# Tuning a minibinder against a bacterial MIP18 family-like domain-containing protein

Target sequence: MDFQDVPFYKDIEDPALSPLERAVIEALKSVYDPEIPVDIYELGLIYHIDCDTVAKKVIVYMTLTAPGCPVAGVMPDWVKEAIEKVDGVSDCTVEMVWDPPWTMEMMSLRAKIDLNMI

Starting binder sequence: GPLSEEDIIRFFARMYRIEIRFPEYLRRLLKKGASPKEIERQMREFEEIIREKIEEFFRRLAQ

The two are predicted to dock like this:
């Protein structure tokens, strides 16, 4: 899959955003990077989300702030666990993506303000 | 918890800094080729963030 227009940020007021997508995004906001005190959605680590409401399956495409990050082995498990608690989800698969590499410019405006970068 | 004088001063100082720096943030996005749709999304996000900070401030002030 070719990832253009990353990260995956959605306007919560967008009427095209499905209830399942809303719930999955909220679940992702419960998962935090252990080094940067910001949730992984606002940090810009999520590159795409594919929700299948019929199969009750979610595929999350995400990255890390650095490929050698100590949590690389466990953060996918944290994400899977958080999303599988969402009503209407029976299975979550997390796909790690390294291209394009994450940069600090990918952080949301909220994250940048919370980190005093603005 | 109730707001101290120092908390109130810090709140207004932080709000001022955010308001004067946000236009520069938008200028950087425009220089990187951000679309009008992306700029509009950033402006809506900014308004939401400011509203939330003000609401939290008044909530604490009322304690």
């Amino acid at each position: 899959m070719d990832f253009q227009d990353v990260p995956f940020y959605k306007d919560i007021e967008d009427p095209a955003l499905s209830p399942l997508e809303r719930a999955v995004i909220e679940a992702l906001k419960s998962v935090y990077d252990p080094e940067i005190p910001v949730d992984i959605y606002e940090l810009g680590l999520i590159y795409h989300i594919d929700c299948d409401t019929v199969a009750k399956k979610v595929i999350v495409y995400m990255t890390l702030t650095a490929p050698g990050c100590p949590v690389a082995g466990v953060m996918p498990d944290w994400v899977k666990e958080a999303i599988e608690k969402v009503d209407g989800v029976s299975d979550c698969t997390v796909e790690m993506v390294w291209d394009p590499p994450w940069t600090m410019e990918m952080m949301s405006l909220r994250a940048k303000i919370d980190l005093n970068m603005i | 918890g109730p707001l101290s004088e120092e908390d109130i001063i810090r709140f207004f100082a932080r709000m001022y800094r955010i308001e004067i720096r946000f236009p520069e943030y938008l200028r950087r996005l425009l220089k990187k080729g951000a679309s009008p749709k992306e700029i509009e999304r950033q402006m809506r996000e900014f308004e939401e963030i400011i509203r939330e900070k003000i609401e939290e401030f008044f909530r604490r002030l009322a304690q």

Every structure and binding outcome here was computed, and none was measured.

## 1. R14V+R21I

Under R14V+R21I, the predicted interface became far weaker than that of the parent, here the starting design. On the binder's first helix, R14 had hydrogen-bonded to target N116 and the backbone of I113 and I118, while R21 lay against target I118. The variant could not be placed confidently. Valine's side chain cannot donate hydrogen bonds, a plausible cause, although either replacement could have contributed.

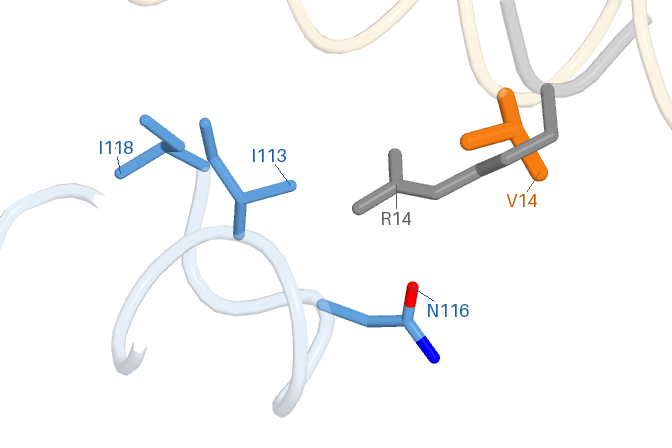
R14V, with the old side chain in gray, the new one in orange, and target I113, N116 and I118 in blue. These views use one predicted model apiece and draw its polar contacts as dashes; only those that persist from model to model count as bonds in the text.

## 2. R14P+R41Q

With R14P+R41Q, the binder was predicted to hold the target more loosely, and its position was uncertain. Proline lacks the hydrogen-bonding groups of binder R14 and may also have distorted the first helix. On the second helix, R41Q replaced a side chain that had rested on target Y9.

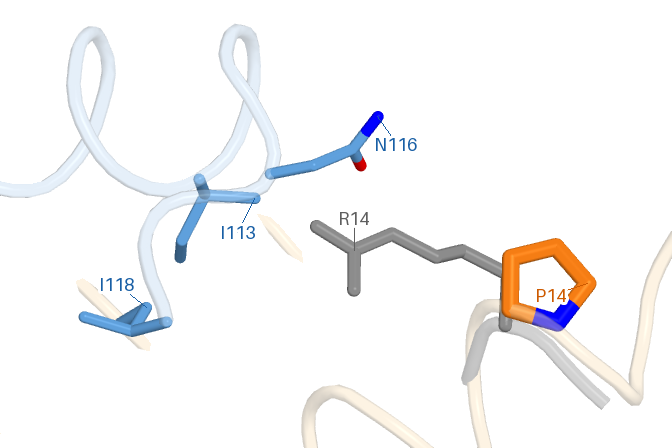
R14P beside target I113, N116 and I118.

## 3. R14V+E52R

Built from the same parent, R14V+E52R was by far the weaker binder in prediction. No reliable complex emerged. Besides giving up R14, the binder reversed the charge of E52, which had formed a salt bridge with target R110, so an attraction may have become a repulsion.

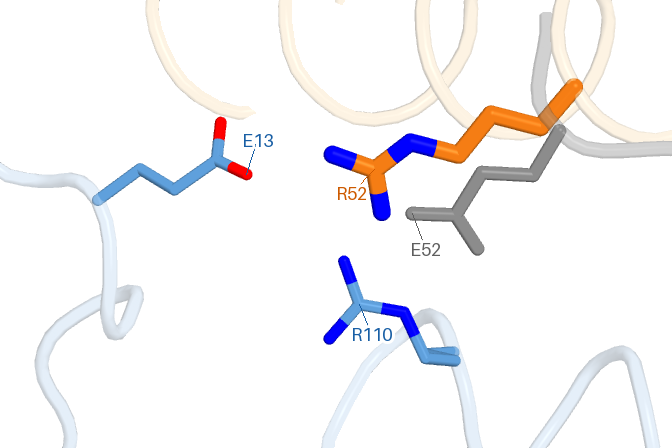
E52R with target E13 and R110.

## 4. E45G+F46N

The E45G+F46N binder was predicted to underperform the parent badly, with no dependable placement. Binder E45 had contacted target L109 and the R110 backbone, and binder F46 had covered target L109 and I113. Polar asparagine is a poor match for those hydrophobic side chains, and glycine may have loosened the second helix.

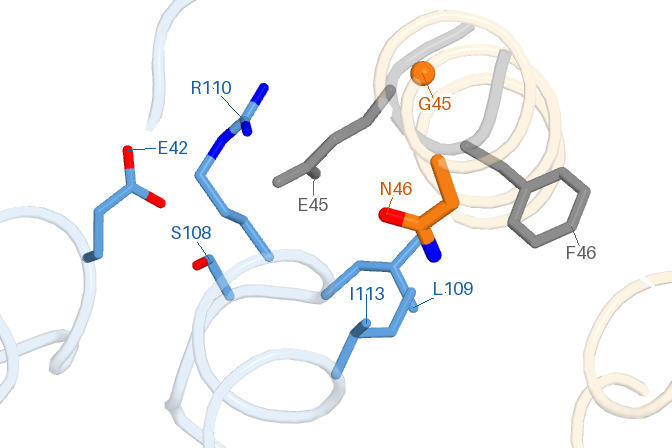
E45G+F46N overlaid on the parent's pose, with target E42, S108, L109, R110 and I113.

## 5. R28Q+Q42L

The modelled interaction of R28Q+Q42L gained strength, and this variant became the parent. Binder Q42 had only grazed target L109, whereas leucine settled against it. Binder Y25 also gained a hydrogen bond to target K112, and binder E45 no longer sat near the like charge of target E42. Binder position 28 made no lasting contact before or after, so better burial of L109 was the likelier explanation, though it was not isolated.

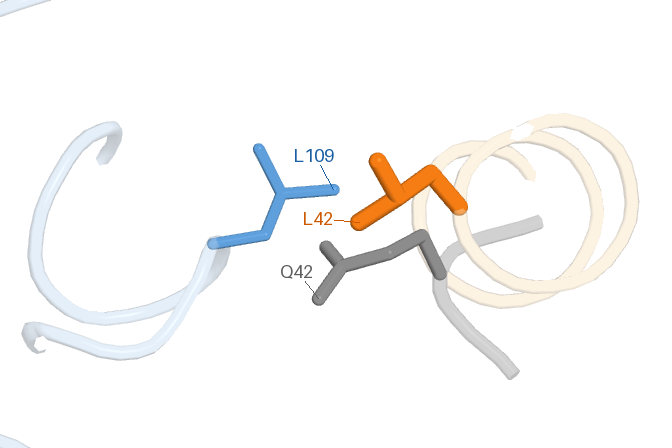
Q42L beside target L109.

## 6. L42Y+E45K

With L42Y+E45K engineered in, the target was expected to find the binder a looser partner. Tyrosine still lay against target L109, but binder position 45 lost its contact there. The new lysine formed a salt bridge with target D11 while approaching the positive target R110. Repulsion and lost packing may have outweighed the added bridge.

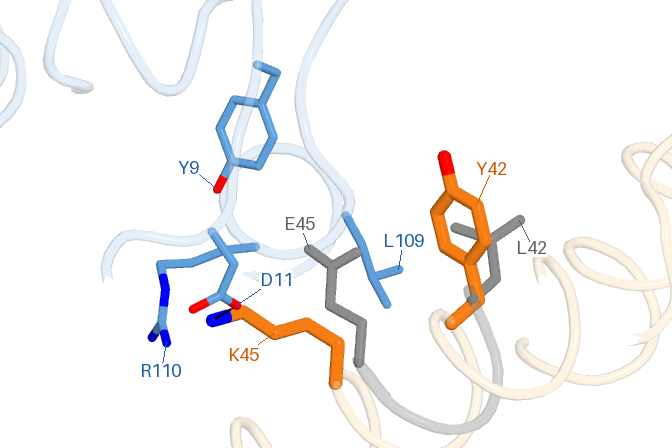
L42Y+E45K with target Y9, D11, L109 and R110.

## 7. R21N+E48R

Under R21N+E48R, the predicted interface became much stronger, and both replacements were carried forward. Binder E48 had lacked a stable partner, but arginine formed salt bridges with target D11 and E13. Binder N21 kept the packing against target I118, without the backbone hydrogen bond that R21 had made in the parent. Matching the acidic loop with a positive charge probably helped, although the asparagine may have shared the credit.

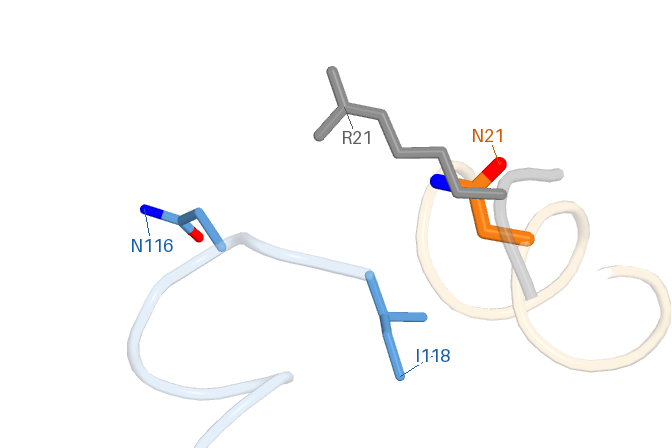
R21N near target N116 and I118.

## 8. E45Q+I54M

The E45Q+I54M binder was predicted to perform about like the parent and was not kept. In this parent, binder E45 hydrogen-bonded to target Y9 and leaned on L109, but again lay near the acidic target E42. Glutamine only brushed Y9 and L109, so relief from repulsion may have offset weaker contacts. Binder position 54 had no consistent target contact in either form.

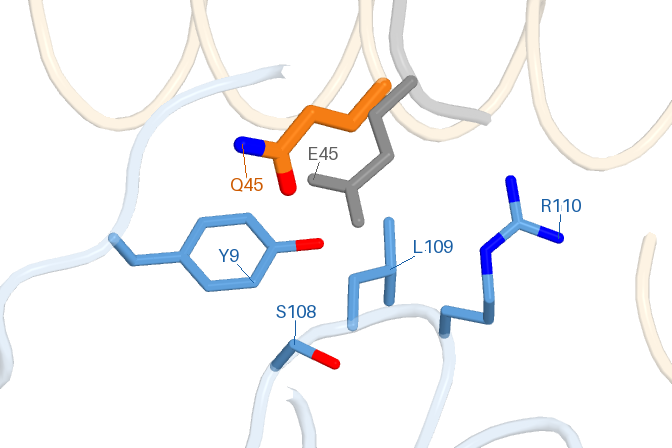
E45Q with target Y9, S108, L109 and R110.

## 9. L42V+F46R

Built from the parent, L42V+F46R was a much weaker binder in the model. Both new side chains scarcely reached target L109, binder position 46 lost target I113, and the hydrogen bond from binder Y25 to target K112 disappeared. Valine was probably too short, and charged arginine ill suited, to cover this hydrophobic face of the target helix.

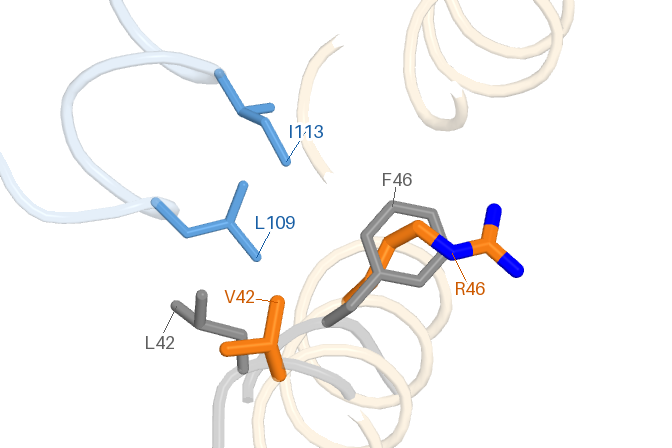
L42V+F46R beside target L109 and I113.

## 10. R14Y+R17M

The R14Y+R17M binder was predicted to underperform the parent. Tyrosine made only glancing contact with target I113, D114 and N116, reproducing none of binder R14's hydrogen bonds. Binder position 17 had no steady partner either way, which suggested that bulk at position 14 could not replace arginine's hydrogen-bond donors.

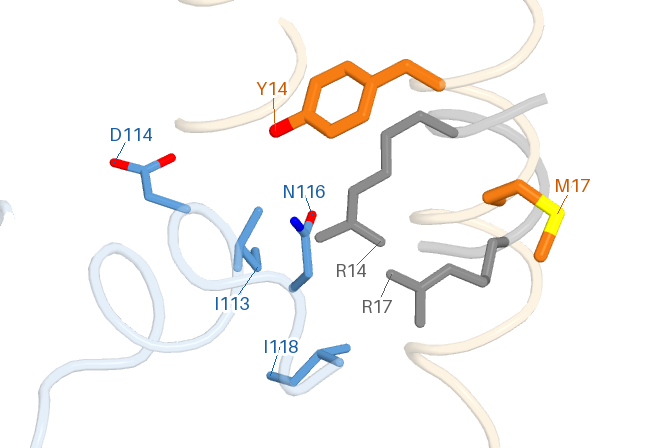
R14Y+R17M with target I113, D114, N116 and I118.

## 11. R41F+E45Y

The computed interaction of R41F+E45Y lost much of the parent's strength. Binder R41 had merely skimmed target Y9, while binder E45 had hydrogen-bonded to it and contacted target L109. The aromatic rings may have crowded this region, but without a trustworthy complex the cause remained open.

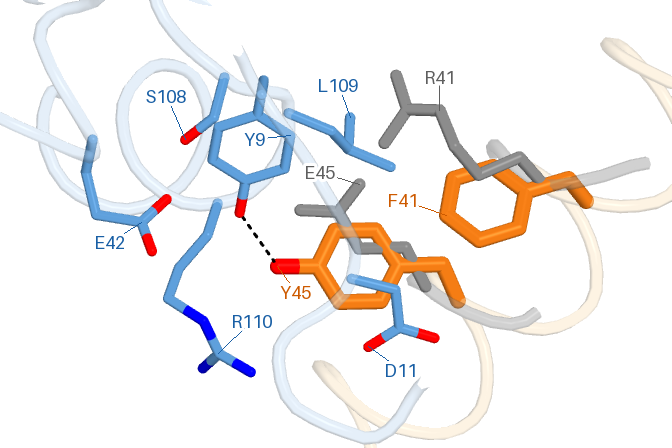
R41F+E45Y with target Y9, D11, E42, S108, L109 and R110.

## 12. L42F+E45G

With L42F+E45G, the target was expected to find the binder a far looser partner. Both original side chains had rested on target L109, and the variant had no convincing placement. Phenylalanine may have fitted poorly in leucine's space, while glycine removed a side chain and possibly weakened the helix.

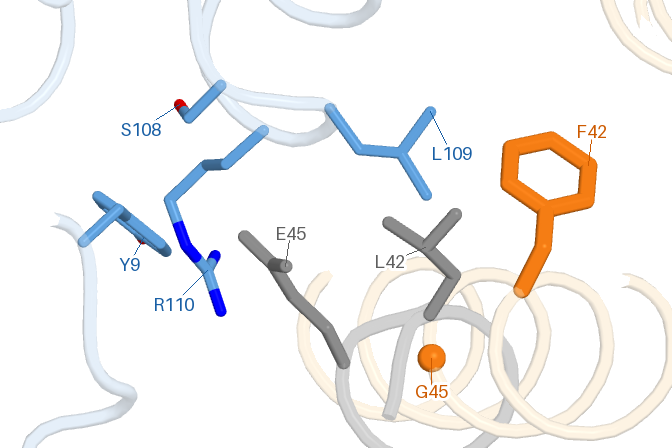
L42F+E45G near target Y9, S108, L109 and R110.

## 13. N21L+E52D

Under N21L+E52D, the predicted interface became far weaker. Yet binder L21 still lay against target I118, and the shorter binder D52 retained the salt bridge with target R110. The contacts did not explain the loss.

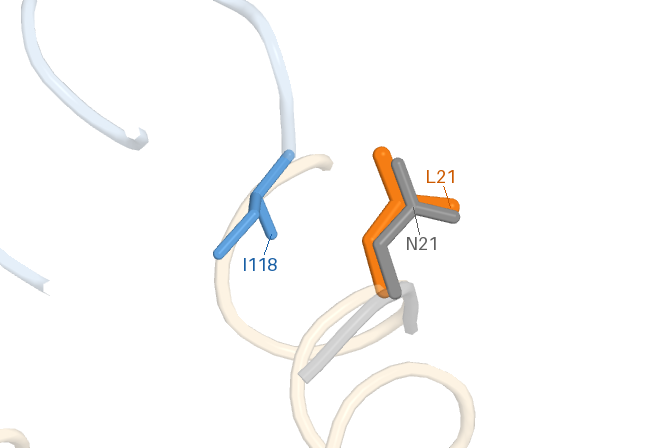
N21L beside target I118.

## 14. F22Y+K53L

Once F22Y+K53L was introduced, the binder was predicted to bind more loosely. Binder F22 had packed against target L109, whereas tyrosine only grazed target I118. K53L removed a salt bridge with target D114. Binder R14 took over that bridge but lost its hold on target N116 and the I118 backbone, while binder R17 came to rest on N116. This rearrangement apparently failed to repay the losses.

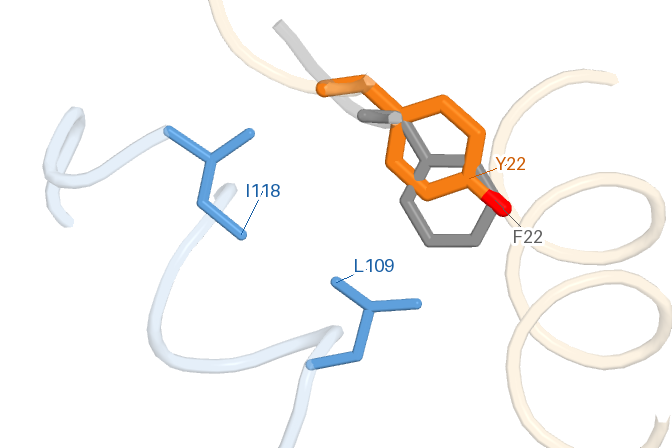
F22Y with target L109 and I118.

## 15. R14S+R41M

Built from the parent, R14S+R41M was predicted to be a far weaker binder. Neither new side chain engaged the target consistently, so binder R14's hydrogen bonds and R41's faint contact with target Y9 were gone. Binder R17 hydrogen-bonded to target N116 instead, but this seemed insufficient without the bonds to the target backbone.

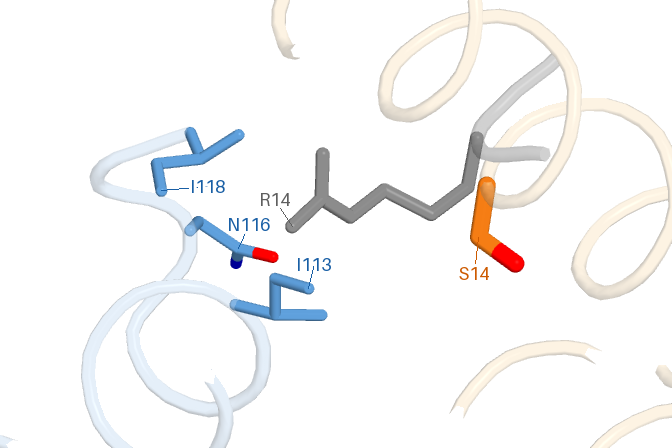
R14S near target I113, N116 and I118.

## 16. R41S+E45Q

The R41S+E45Q binder outperformed the parent in prediction and replaced it. Binder S41 had no lasting target contact. Binder Q45 packed against target D11, giving up glutamate's contacts with target Y9 and L109 along with its repulsion from target E42. A neutral amide may suit these acidic neighbours. Because E45Q had brought no gain alongside I54M, however, the accompanying replacement appeared to matter.

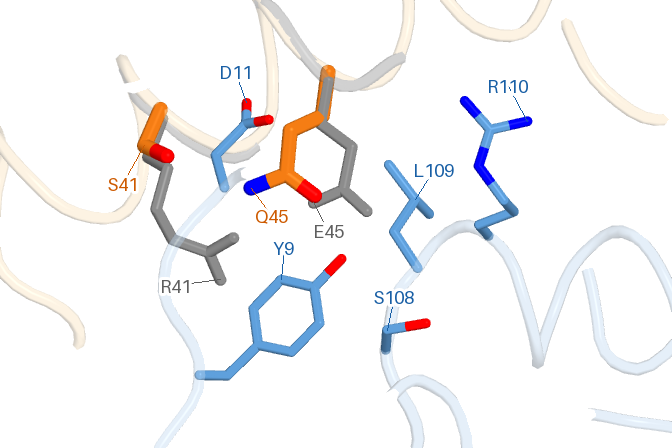
R41S+E45Q with target Y9, D11, S108, L109 and R110.

## 17. R14L+N21D

The modelled interaction of R14L+N21D lost a great deal of strength against the new parent. Leucine made none of binder R14's hydrogen bonds and only brushed target N116. Binder D21 still touched target I118 but lost the backbone hydrogen bond that N21 made in this parent, plausibly because aspartate lacks an amide donor. New bonds from binder R17 to target N116 and the I118 backbone apparently did not compensate.

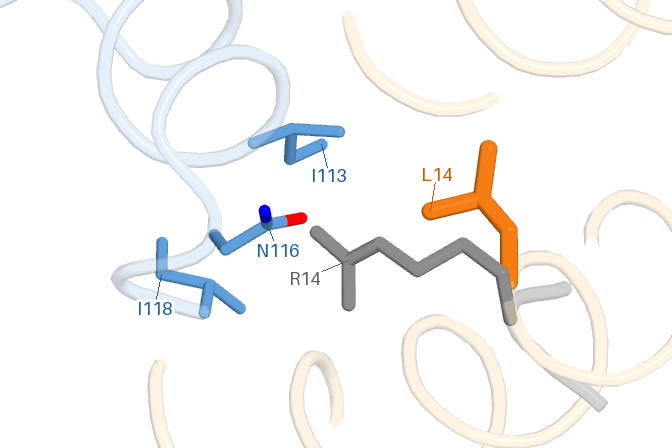
R14L beside target I113, N116 and I118.

## 18. I18P+L42I

With I18P+L42I engineered in, the binder was expected to be a much looser partner, and its placement was unreliable. Binder I18 had covered target I113, and binder L42 had covered target L109. Proline probably disrupted the first helix a turn from binder R14, though isoleucine's different branching may also have hurt.

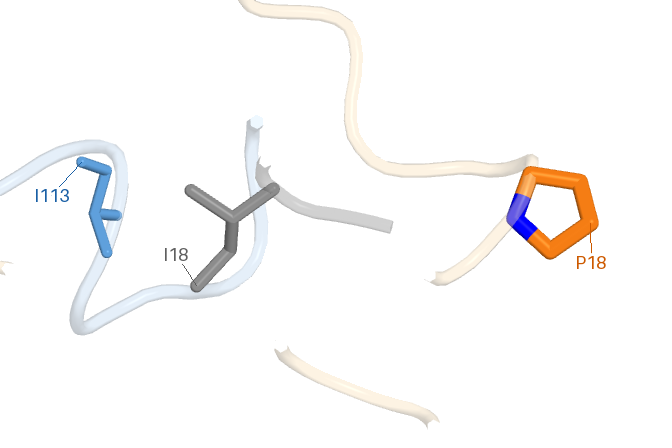
I18P overlaid on the parent's pose, with target I113.

## What this target wants from a binder

The best design was variant 16, which carried R21N+R28Q+R41S+Q42L+E45Q+E48R and was predicted to bind far better than the start, with a confidently modelled interface.

Final binder sequence: GPLSEEDIIRFFARMYRIEINFPEYLRQLLKKGASPKEIESLMRQFERIIREKIEEFFRRLAQ

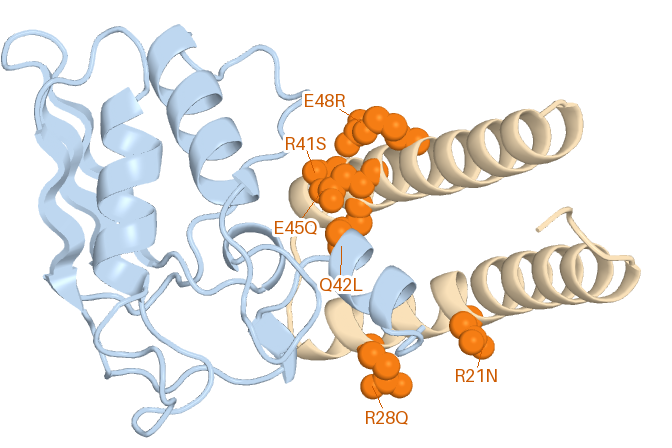
The final complex, with the target in pale blue, the binder in pale orange, and side chains changed from the start as orange spheres.

The predictions favored hydrophobic cover for target L109 and I113, supplied by binder I18, F22, Y25, L42, F46 and I49. They also favored arginine at binder position 14, hydrogen-bonding to target N116 and the I113 and I118 backbone, with binder N21 adding a bond to I118. Every variant lacking R14 fared worse, although each carried another replacement too.

Around this core, the favored design paired opposite charges: binder K32 with target E105, R48 with target D11, E52 with target R110, and K53 with target D114. Neutral glutamine was preferred at binder position 45 when accompanied by serine at 41.

The predictions disfavored variants that put proline or glycine in the binder's helices, polar or charged residues at 46, other hydrophobic shapes in place of L42, or positive charges at 45 or 52 near target R110. Since all replacements came in pairs, these preferences for individual positions remained inferences.